A lysine on the target, met by aspartates from the antibody's heavy chain, is the landmark of this site. The target is a peptidase M23 domain-containing protein from an Acidobacteriota bacterium, possibly just one domain of it. Every structure and binding effect here is predicted, and none is measured.

Target sequence: MARIFPLKVKVDSYKSNYSCRFGAPRNDGRKHGGVDLAANVGADVFAVGDGVVVEAAGGFDKYGTSVIVPPMKRVGDFVEMGELIAKVGKQPGGTQLHLEMYDGTESGQFLQPGNLPYKRRGNIVDPTPFMDSWQPK

Starting antibody Fv: VH: EVQLVESGGGLVQPGGSLRLSCAASGYTFSDLVINWVRQAPGKGLEWVGWINAADGDTTYAADFKRRFTFSLDTSKSTAYLQMNSLRAEDTAVYYCAKLYSSDYGPIPYFDVWGQGTLVTVSS VL: DIQMTQSPSSLSASVGDRVTITCSASQDISENVNWYQQKPGKAPKVLIYFADYLESGVPSRFSGSGSGTDFTLTISSLQPEDFATYYCQQSYDLPFTFGQGTKVEIK

Predicted starting complex, target first:
Amino acid sequence: MARIFPLKVKVDSYKSNYSCRFGAPRNDGRKHGGVDLAANVGADVFAVGDGVVVEAAGGFDKYGTSVIVPPMKRVGDFVEMGELIAKVGKQPGGTQLHLEMYDGTESGQFLQPGNLPYKRRGNIVDPTPFMDSWQPK
Amino acid sequence: EVQLVESGGGLVQPGGSLRLSCAASGYTFSDLVINWVRQAPGKGLEWVGWINAADGDTTYAADFKRRFTFSLDTSKSTAYLQMNSLRAEDTAVYYCAKLYSSDYGPIPYFDVWGQGTLVTVSS
Amino acid sequence: DIQMTQSPSSLSASVGDRVTITCSASQDISENVNWYQQKPGKAPKVLIYFADYLESGVPSRFSGSGSGTDFTLTISSLQPEDFATYYCQQSYDLPFTFGQGTKVEIK
Repeated sequence: MARIFPLKVKVDSYKSNYSCRFGAPRNDGRKHGGVDLAANVGADVFAVGDGVVVEAAGGFDKYGTSVIVPPMKRVGDFVEMGELIAKVGKQPGGTQLHLEMYDGTESGQFLQPGNLPYKRRGNIVDPTPFMDSWQPK
Repeated sequence: EVQLVESGGGLVQPGGSLRLSCAASGYTFSDLVINWVRQAPGKGLEWVGWINAADGDTTYAADFKRRFTFSLDTSKSTAYLQMNSLRAEDTAVYYCAKLYSSDYGPIPYFDVWGQGTLVTVSS
Repeated sequence: DIQMTQSPSSLSASVGDRVTITCSASQDISENVNWYQQKPGKAPKVLIYFADYLESGVPSRFSGSGSGTDFTLTISSLQPEDFATYYCQQSYDLPFTFGQGTKVEIK
């Protein structure tokens, strides 16, 4: 399956900025469950692949489009790879795109307070190799 | 409200060893990332490293990782800094400090500090 | 390691003065700078994080600015309780590093 990077700029933050890395420590004994892609407010966010929106305020699956952003799409909308789906908003705590990835078809809430270290569904995966692979040269 | 209290400082001879304690209260201990920061007399601040109380993960600044070791006693809500092969340049006030790093905060910083404990390495 | 260089090393000022302290990073660190205040015999206390965010409970006369390599802490009208040493600190990469400090003294 072809995939693309969700931003039109080269982003190093998920490696160069320690706190943006998967696994970086967070408050409450948790580790960062995704990567943070530094971006300006208003930057366009594109679907990484074909998929269906499963949650408007944020959502993830392994092979669909899952992006935690203010939504421009509604639950049930189809998206095509490369389609504009959101813009980076000004949120409490910064100007970035937070991306989480999950392997497989498990269902239910992404947030699982008892599942250390990420406090997420157990099928969460490190997005770093995918970001490295998808990032345009 | 989180409070951190260092103890165990004192006078020690070069080549000696000393264990510092950082006792935490007012927060769930396993939620803390405890940093050690030192300050030589009349000098600036130097990060030594951290220990994550949730799982024991450690990171050390390169100058310290051969001689300094972090550990935990979760039953006492206490982090330890074991210092070995001490040198005169290790003379400093040693602080423990809590890392603040929220998903909604853009970068980590040290939001709570202990009062410090003085280590003097002298013959 | 990322070096943080503060200027000036010390300054003398009067109550009511505007005080500016600068900090330069040895590489682009985006906005990943924090500022701390330290009074004699006390631990540091955070004032500003992420270059320009004010920590809760810190007076609004403190402000920060900058990005990339050059950062500024400003005290708009110096008060008697502001005489202290100020440190910048980068949290862009490990090891975390601090500037050498700027001592603000009463004139």

Numbering runs sequentially along each chain. The lysine is target Lys31, which forms salt bridges with heavy Asp55 and Asp57. Heavy CDR-H3 runs along target Pro25 to Asn27, while light CDR-L3 meets target Ser16 to Tyr18. Each variant is compared with the parent, the best design so far.

## Heavy Asn52 to Arg

Heavy Asn52, in CDR-H2, only grazes target Pro25 and Lys31. Does Arg here make a better or a worse predicted binder? A far worse one. No reliable pose emerges, but a long, positive side chain plausibly crowds the spot and repels the lysine.

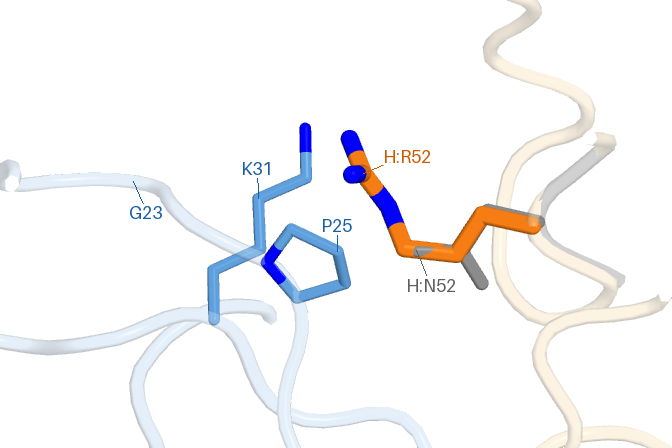
Heavy Asn52 to Arg, overlaid on the parent's pose near target Pro25 and Lys31, with the old side chain gray, the new one orange and target residues blue. Here and below, any dashes link polar atoms that lie close in one sampled model; a bond that most other predictions lack is treated as absent in the text.

## Heavy Ser101 to Ala

In CDR-H3, heavy Ser101 hydrogen-bonds to the backbone of target Pro25, rests against target Arg26 and bonds through its own backbone to target Asn27. Does Ala tend to improve or spoil modelled binding? It tends to improve it, and this variant becomes the parent.

The bond to Pro25 goes, but the other contacts stay. Heavy Tyr27 gains a hydrogen bond to target Asp28, and heavy Tyr104 and Pro106 reach target Gly64 and Cys20, respectively. Perhaps a nonpolar side chain lets the loop settle better than the hydroxyl does.

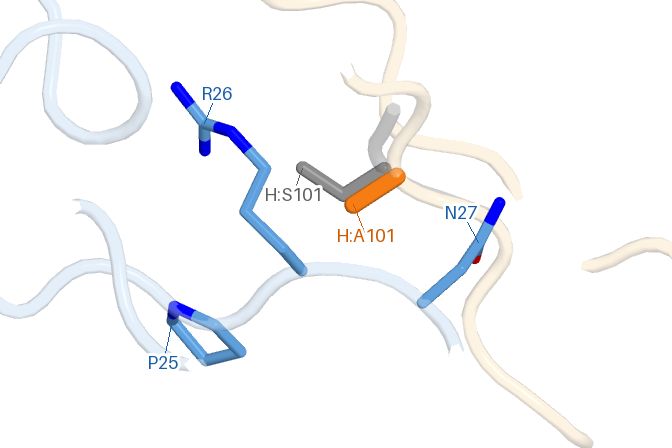
Heavy Ser101 to Ala, with target Pro25, Arg26 and Asn27.

## Heavy Asn52 to Trp

In this parent, heavy Asn52 just brushes target Lys31. Should we expect Trp to boost binding? No, expect a steep decline. The model cannot place the antibody with confidence. Since Trp is uncharged, bulk alone may be enough to upset this position.

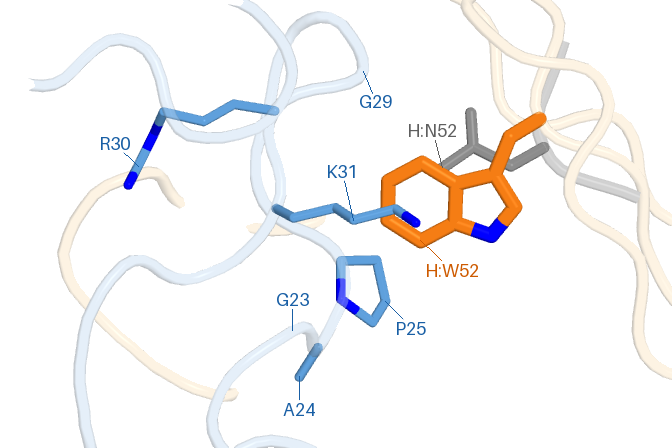
Heavy Asn52 to Trp, with target Pro25, Gly29, Arg30 and Lys31.

## Light Tyr92 to Ser

Light Tyr92, in CDR-L3, hydrogen-bonds to target Ser16, lies against it and target Asn17, and pairs backbones with target Tyr18. Is predicted binding impaired by Ser? Yes, severely.

Ser keeps the backbone pairing and bonds to the backbone of Ser16, but the packing disappears, as does heavy Pro106's contact with target Cys20. The ring apparently covers a surface that a small polar group cannot.

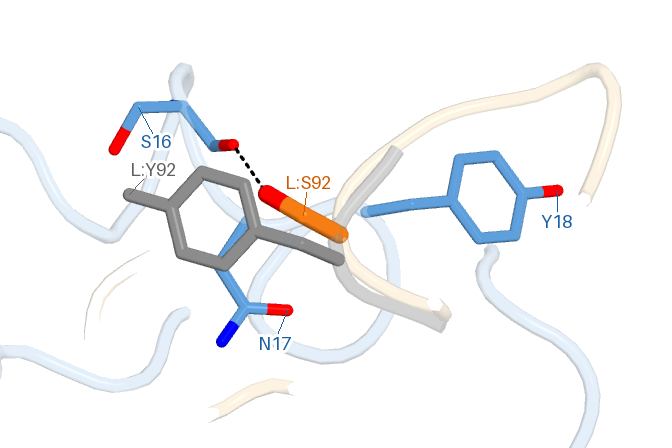
Light Tyr92 to Ser, with target Ser16, Asn17 and Tyr18.

## Heavy Ala101 to Ile

Heavy Ala101 touches target Arg26, and its backbone bonds to target Asn27. Is the Ile variant a better or a worse binder in the model? Neither; it stays comparable, so Ala remains.

Ile spreads across target Pro25 to Asn27 but loses the backbone pairing with Asn27. Also lost are heavy Asp103's salt bridge with target Arg30, heavy Asp31's backbone bond to target Gly29 and heavy Tyr104's contact with target Gly64. Gains and losses seem to cancel.

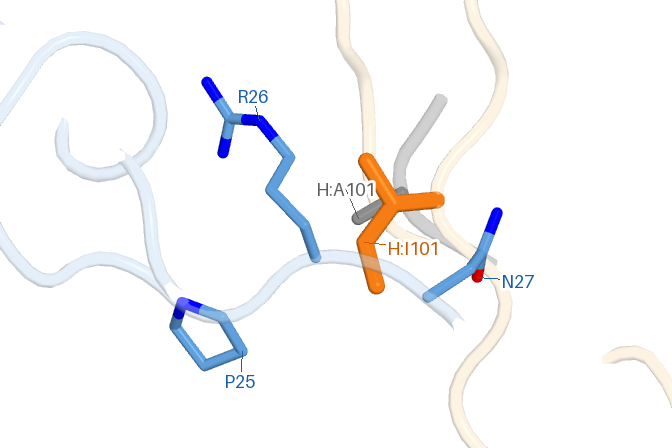
Heavy Ala101 to Ile, with target Pro25, Arg26 and Asn27.

## Heavy Pro108 to Met

Later in CDR-H3, heavy Pro108 sits against target Ser19. Does Met help or harm predicted binding? It helps, and we carry it forward.

Met keeps Ser19 and extends to target Tyr18 and Pro25, while the backbone of heavy Ser102 bonds to target Arg26. A flexible, hydrophobic chain probably fills space between those rings, outweighing the loss of the parent's links to target Gly29 through heavy Asp31 and to target Gly64 through heavy Tyr104.

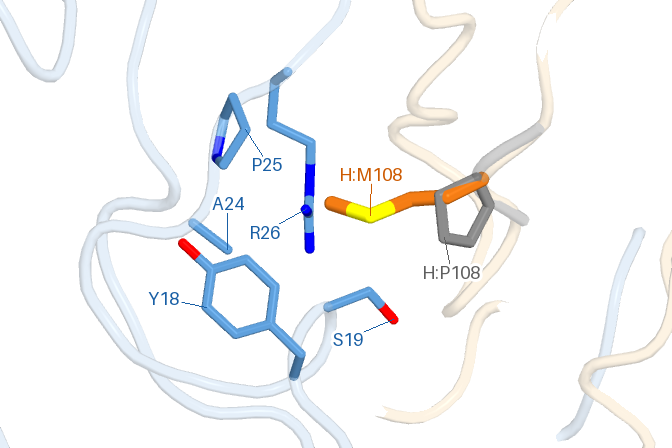
Heavy Pro108 to Met, with target Tyr18, Ser19 and Pro25.

## Heavy Ala101 to Trp

Heavy Ala101 still lies against target Arg26, with its backbone bonded to target Asn27. Should we expect stronger binding from Trp? No, the prediction is far weaker, with no trustworthy pose. With the backbones so close, there is probably room for Ile but not for an indole ring.

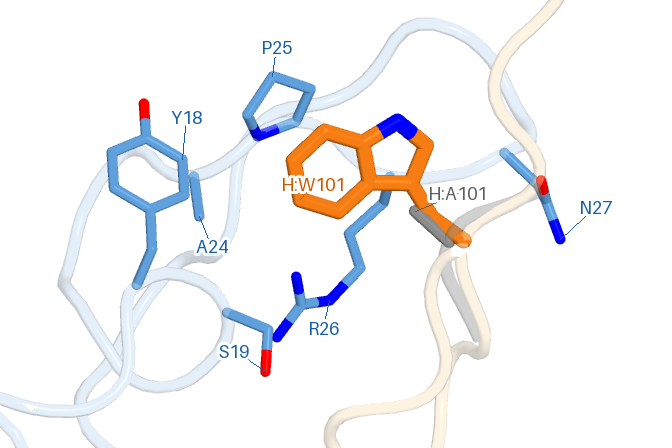
Heavy Ala101 to Trp, with target Tyr18, Ser19 and Ala24 to Asn27.

## Heavy Asn52 to Glu

Heavy Asn52 makes only glancing contact with target Pro25 and Lys31. Is modelled binding impaired by Glu? Not at all; it is enhanced, giving a new parent.

Glu forms a salt bridge with Lys31 and leans on Pro25, where heavy Val33 now makes contact in place of heavy Leu99. Read alongside Arg and Trp, this suggests a position suited to negative charge and modest size.

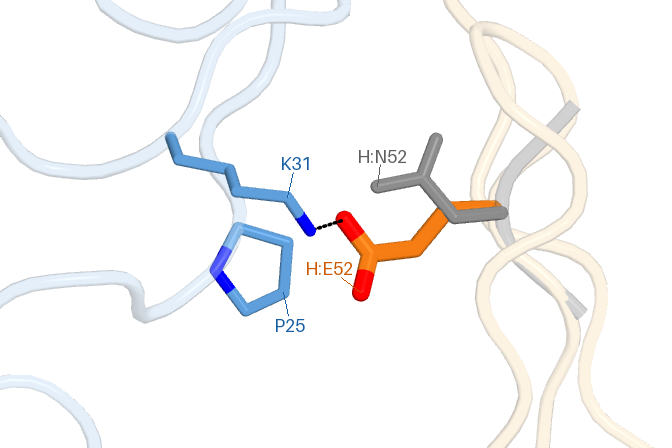
Heavy Asn52 to Glu, with target Pro25 and Lys31.

## Light Asp93 to Glu

Light Asp93, in CDR-L3, forms a salt bridge with target Arg21. Does Glu make the predicted binder better or worse? Neither, so Asp stays. The longer acid loses the bridge and only skims target Tyr18, suggesting that this pairing contributes little.

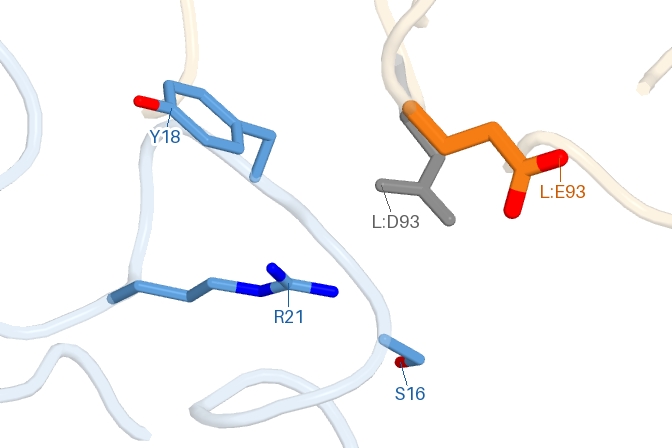
Light Asp93 to Glu, with target Ser16, Tyr18 and Arg21.

## Light Phe50 to Trp

In CDR-L2, light Phe50 lies over target Gly93 and Gly94. Does Trp tend to improve or spoil computed binding? It seems to do neither, and Phe is kept. Trp covers the same glycines, whose bare backbone presumably accepts either flat ring.

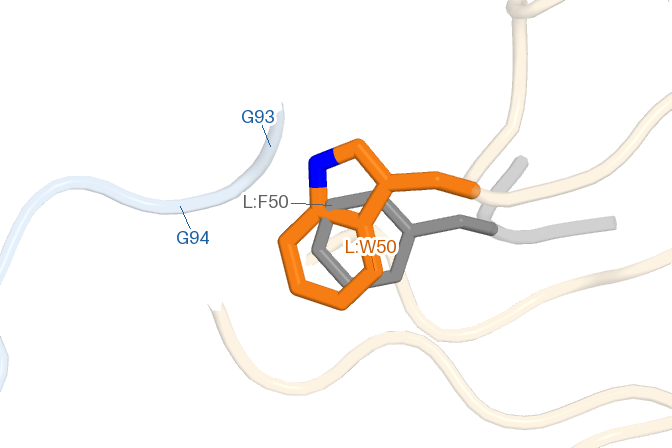
Light Phe50 to Trp, with target Gly93 and Gly94.

## Heavy Met108 to Tyr

Heavy Met108 contacts target Tyr18, Ser19 and Pro25. Should we expect a boost in binding from Tyr? No, expect about the same, and Met stays.

Tyr gives up Tyr18, keeps the others and hydrogen-bonds to the backbone of Pro25, while heavy Tyr104's backbone bonds to target Gln91. Reaching Pro25 may be what both Met and Tyr offer over the original proline.

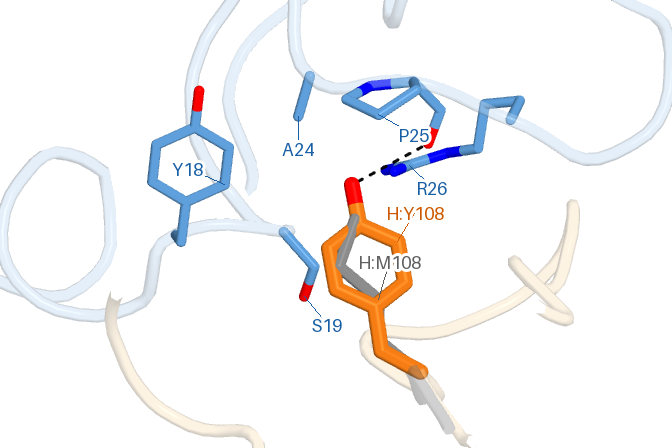
Heavy Met108 to Tyr, with target Tyr18, Ser19 and Pro25.

## Heavy Tyr104 to Glu

Heavy Tyr104, in CDR-H3, rests on target Pro92. Does predicted binding suffer with Glu? No, it is preserved, and the parent stands. Glu also touches Pro92, so this contact appears not to need a ring.

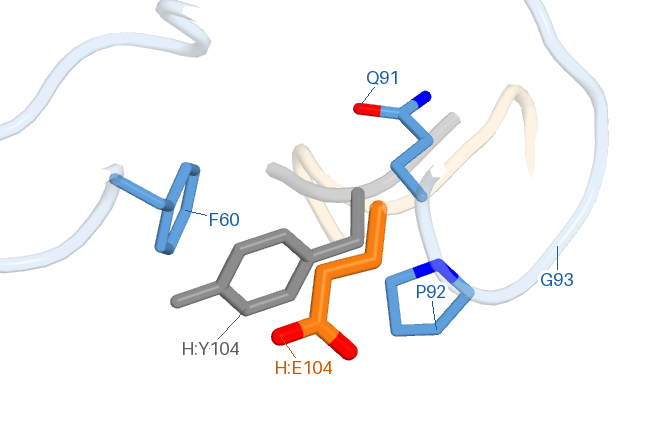
Heavy Tyr104 to Glu, with target Phe60, Gln91, Pro92 and Gly93.

## Light Leu94 to Ser

Light Leu94, in CDR-L3, sits against target Tyr18. Is the Ser variant a stronger or a weaker predicted binder? It is comparable, and Leu is retained. Ser still touches Tyr18 and light Phe96 joins it, perhaps compensating as heavy Val33 and Met108 lose contact with target Pro25.

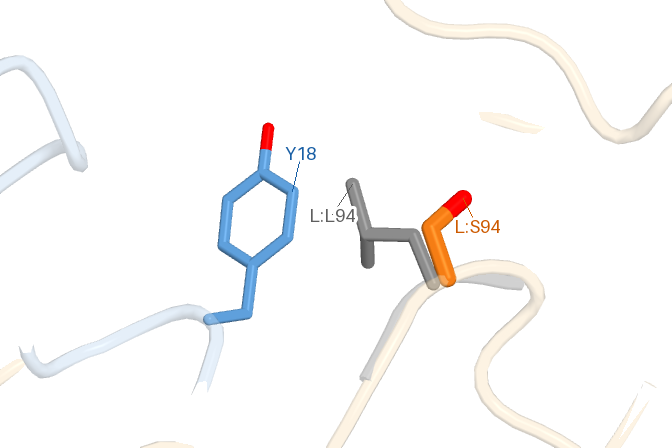
Light Leu94 to Ser, with target Tyr18.

## Light Leu94 to Ile

Starting again from light Leu94 against target Tyr18, does Ile improve or spoil modelled binding? Apparently neither, so the parent is unchanged. Ile keeps that contact, although heavy Val33 slips from target Pro25. The position seems indifferent among Leu, Ile and Ser.

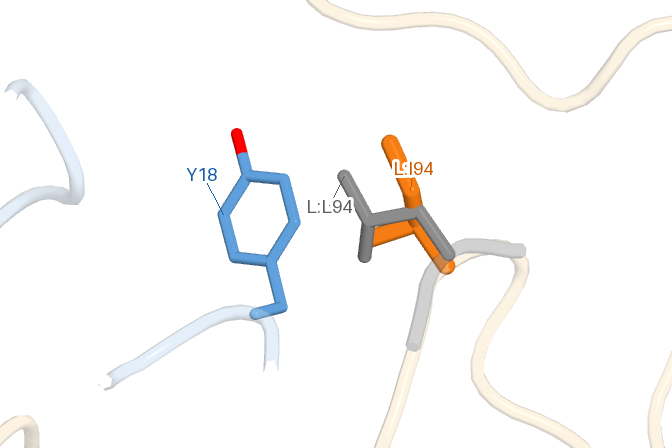
Light Leu94 to Ile, with target Tyr18.

## What the target asks of a binder

The best design carries three heavy-chain substitutions: Ser101 to Ala, Pro108 to Met and Asn52 to Glu. It is predicted to bind far better than the starting antibody, with moderate confidence in the interface.

Final sequence: VH: EVQLVESGGGLVQPGGSLRLSCAASGYTFSDLVINWVRQAPGKGLEWVGWIEAADGDTTYAADFKRRFTFSLDTSKSTAYLQMNSLRAEDTAVYYCAKLYASDYGPIMYFDVWGQGTLVTVSS VL: DIQMTQSPSSLSASVGDRVTITCSASQDISENVNWYQQKPGKAPKVLIYFADYLESGVPSRFSGSGSGTDFTLTISSLQPEDFATYYCQQSYDLPFTFGQGTKVEIK

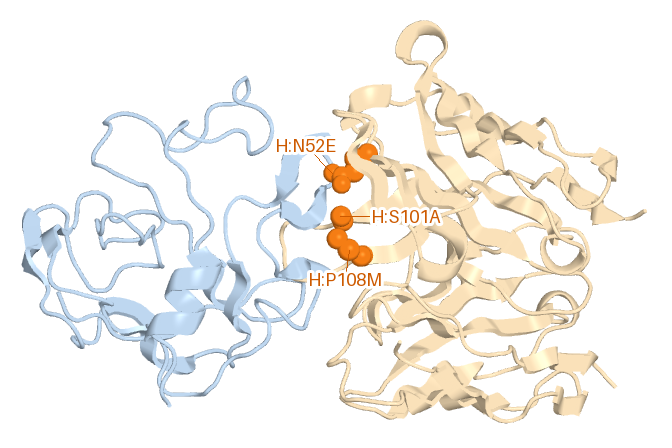
The final complex, with the target pale blue, the antibody pale orange and the substituted side chains as orange spheres.

The predictions favor an acidic cluster around target Lys31, with heavy Glu52 joining Asp55 and Asp57. At heavy 101 they favor a nonpolar residue, Ala or Ile, beside target Arg26 and Asn27. Heavy 108 does best with Met or Tyr reaching target Pro25, and light 92 with its tyrosine against target Ser16 and Asn17. Light 50, 93 and 94 and heavy 104 tolerate the substitutions tried without a predicted gain. The changes to avoid, by these predictions, are Arg or Trp at heavy 52, Trp at heavy 101 and shrinking light Tyr92 to Ser.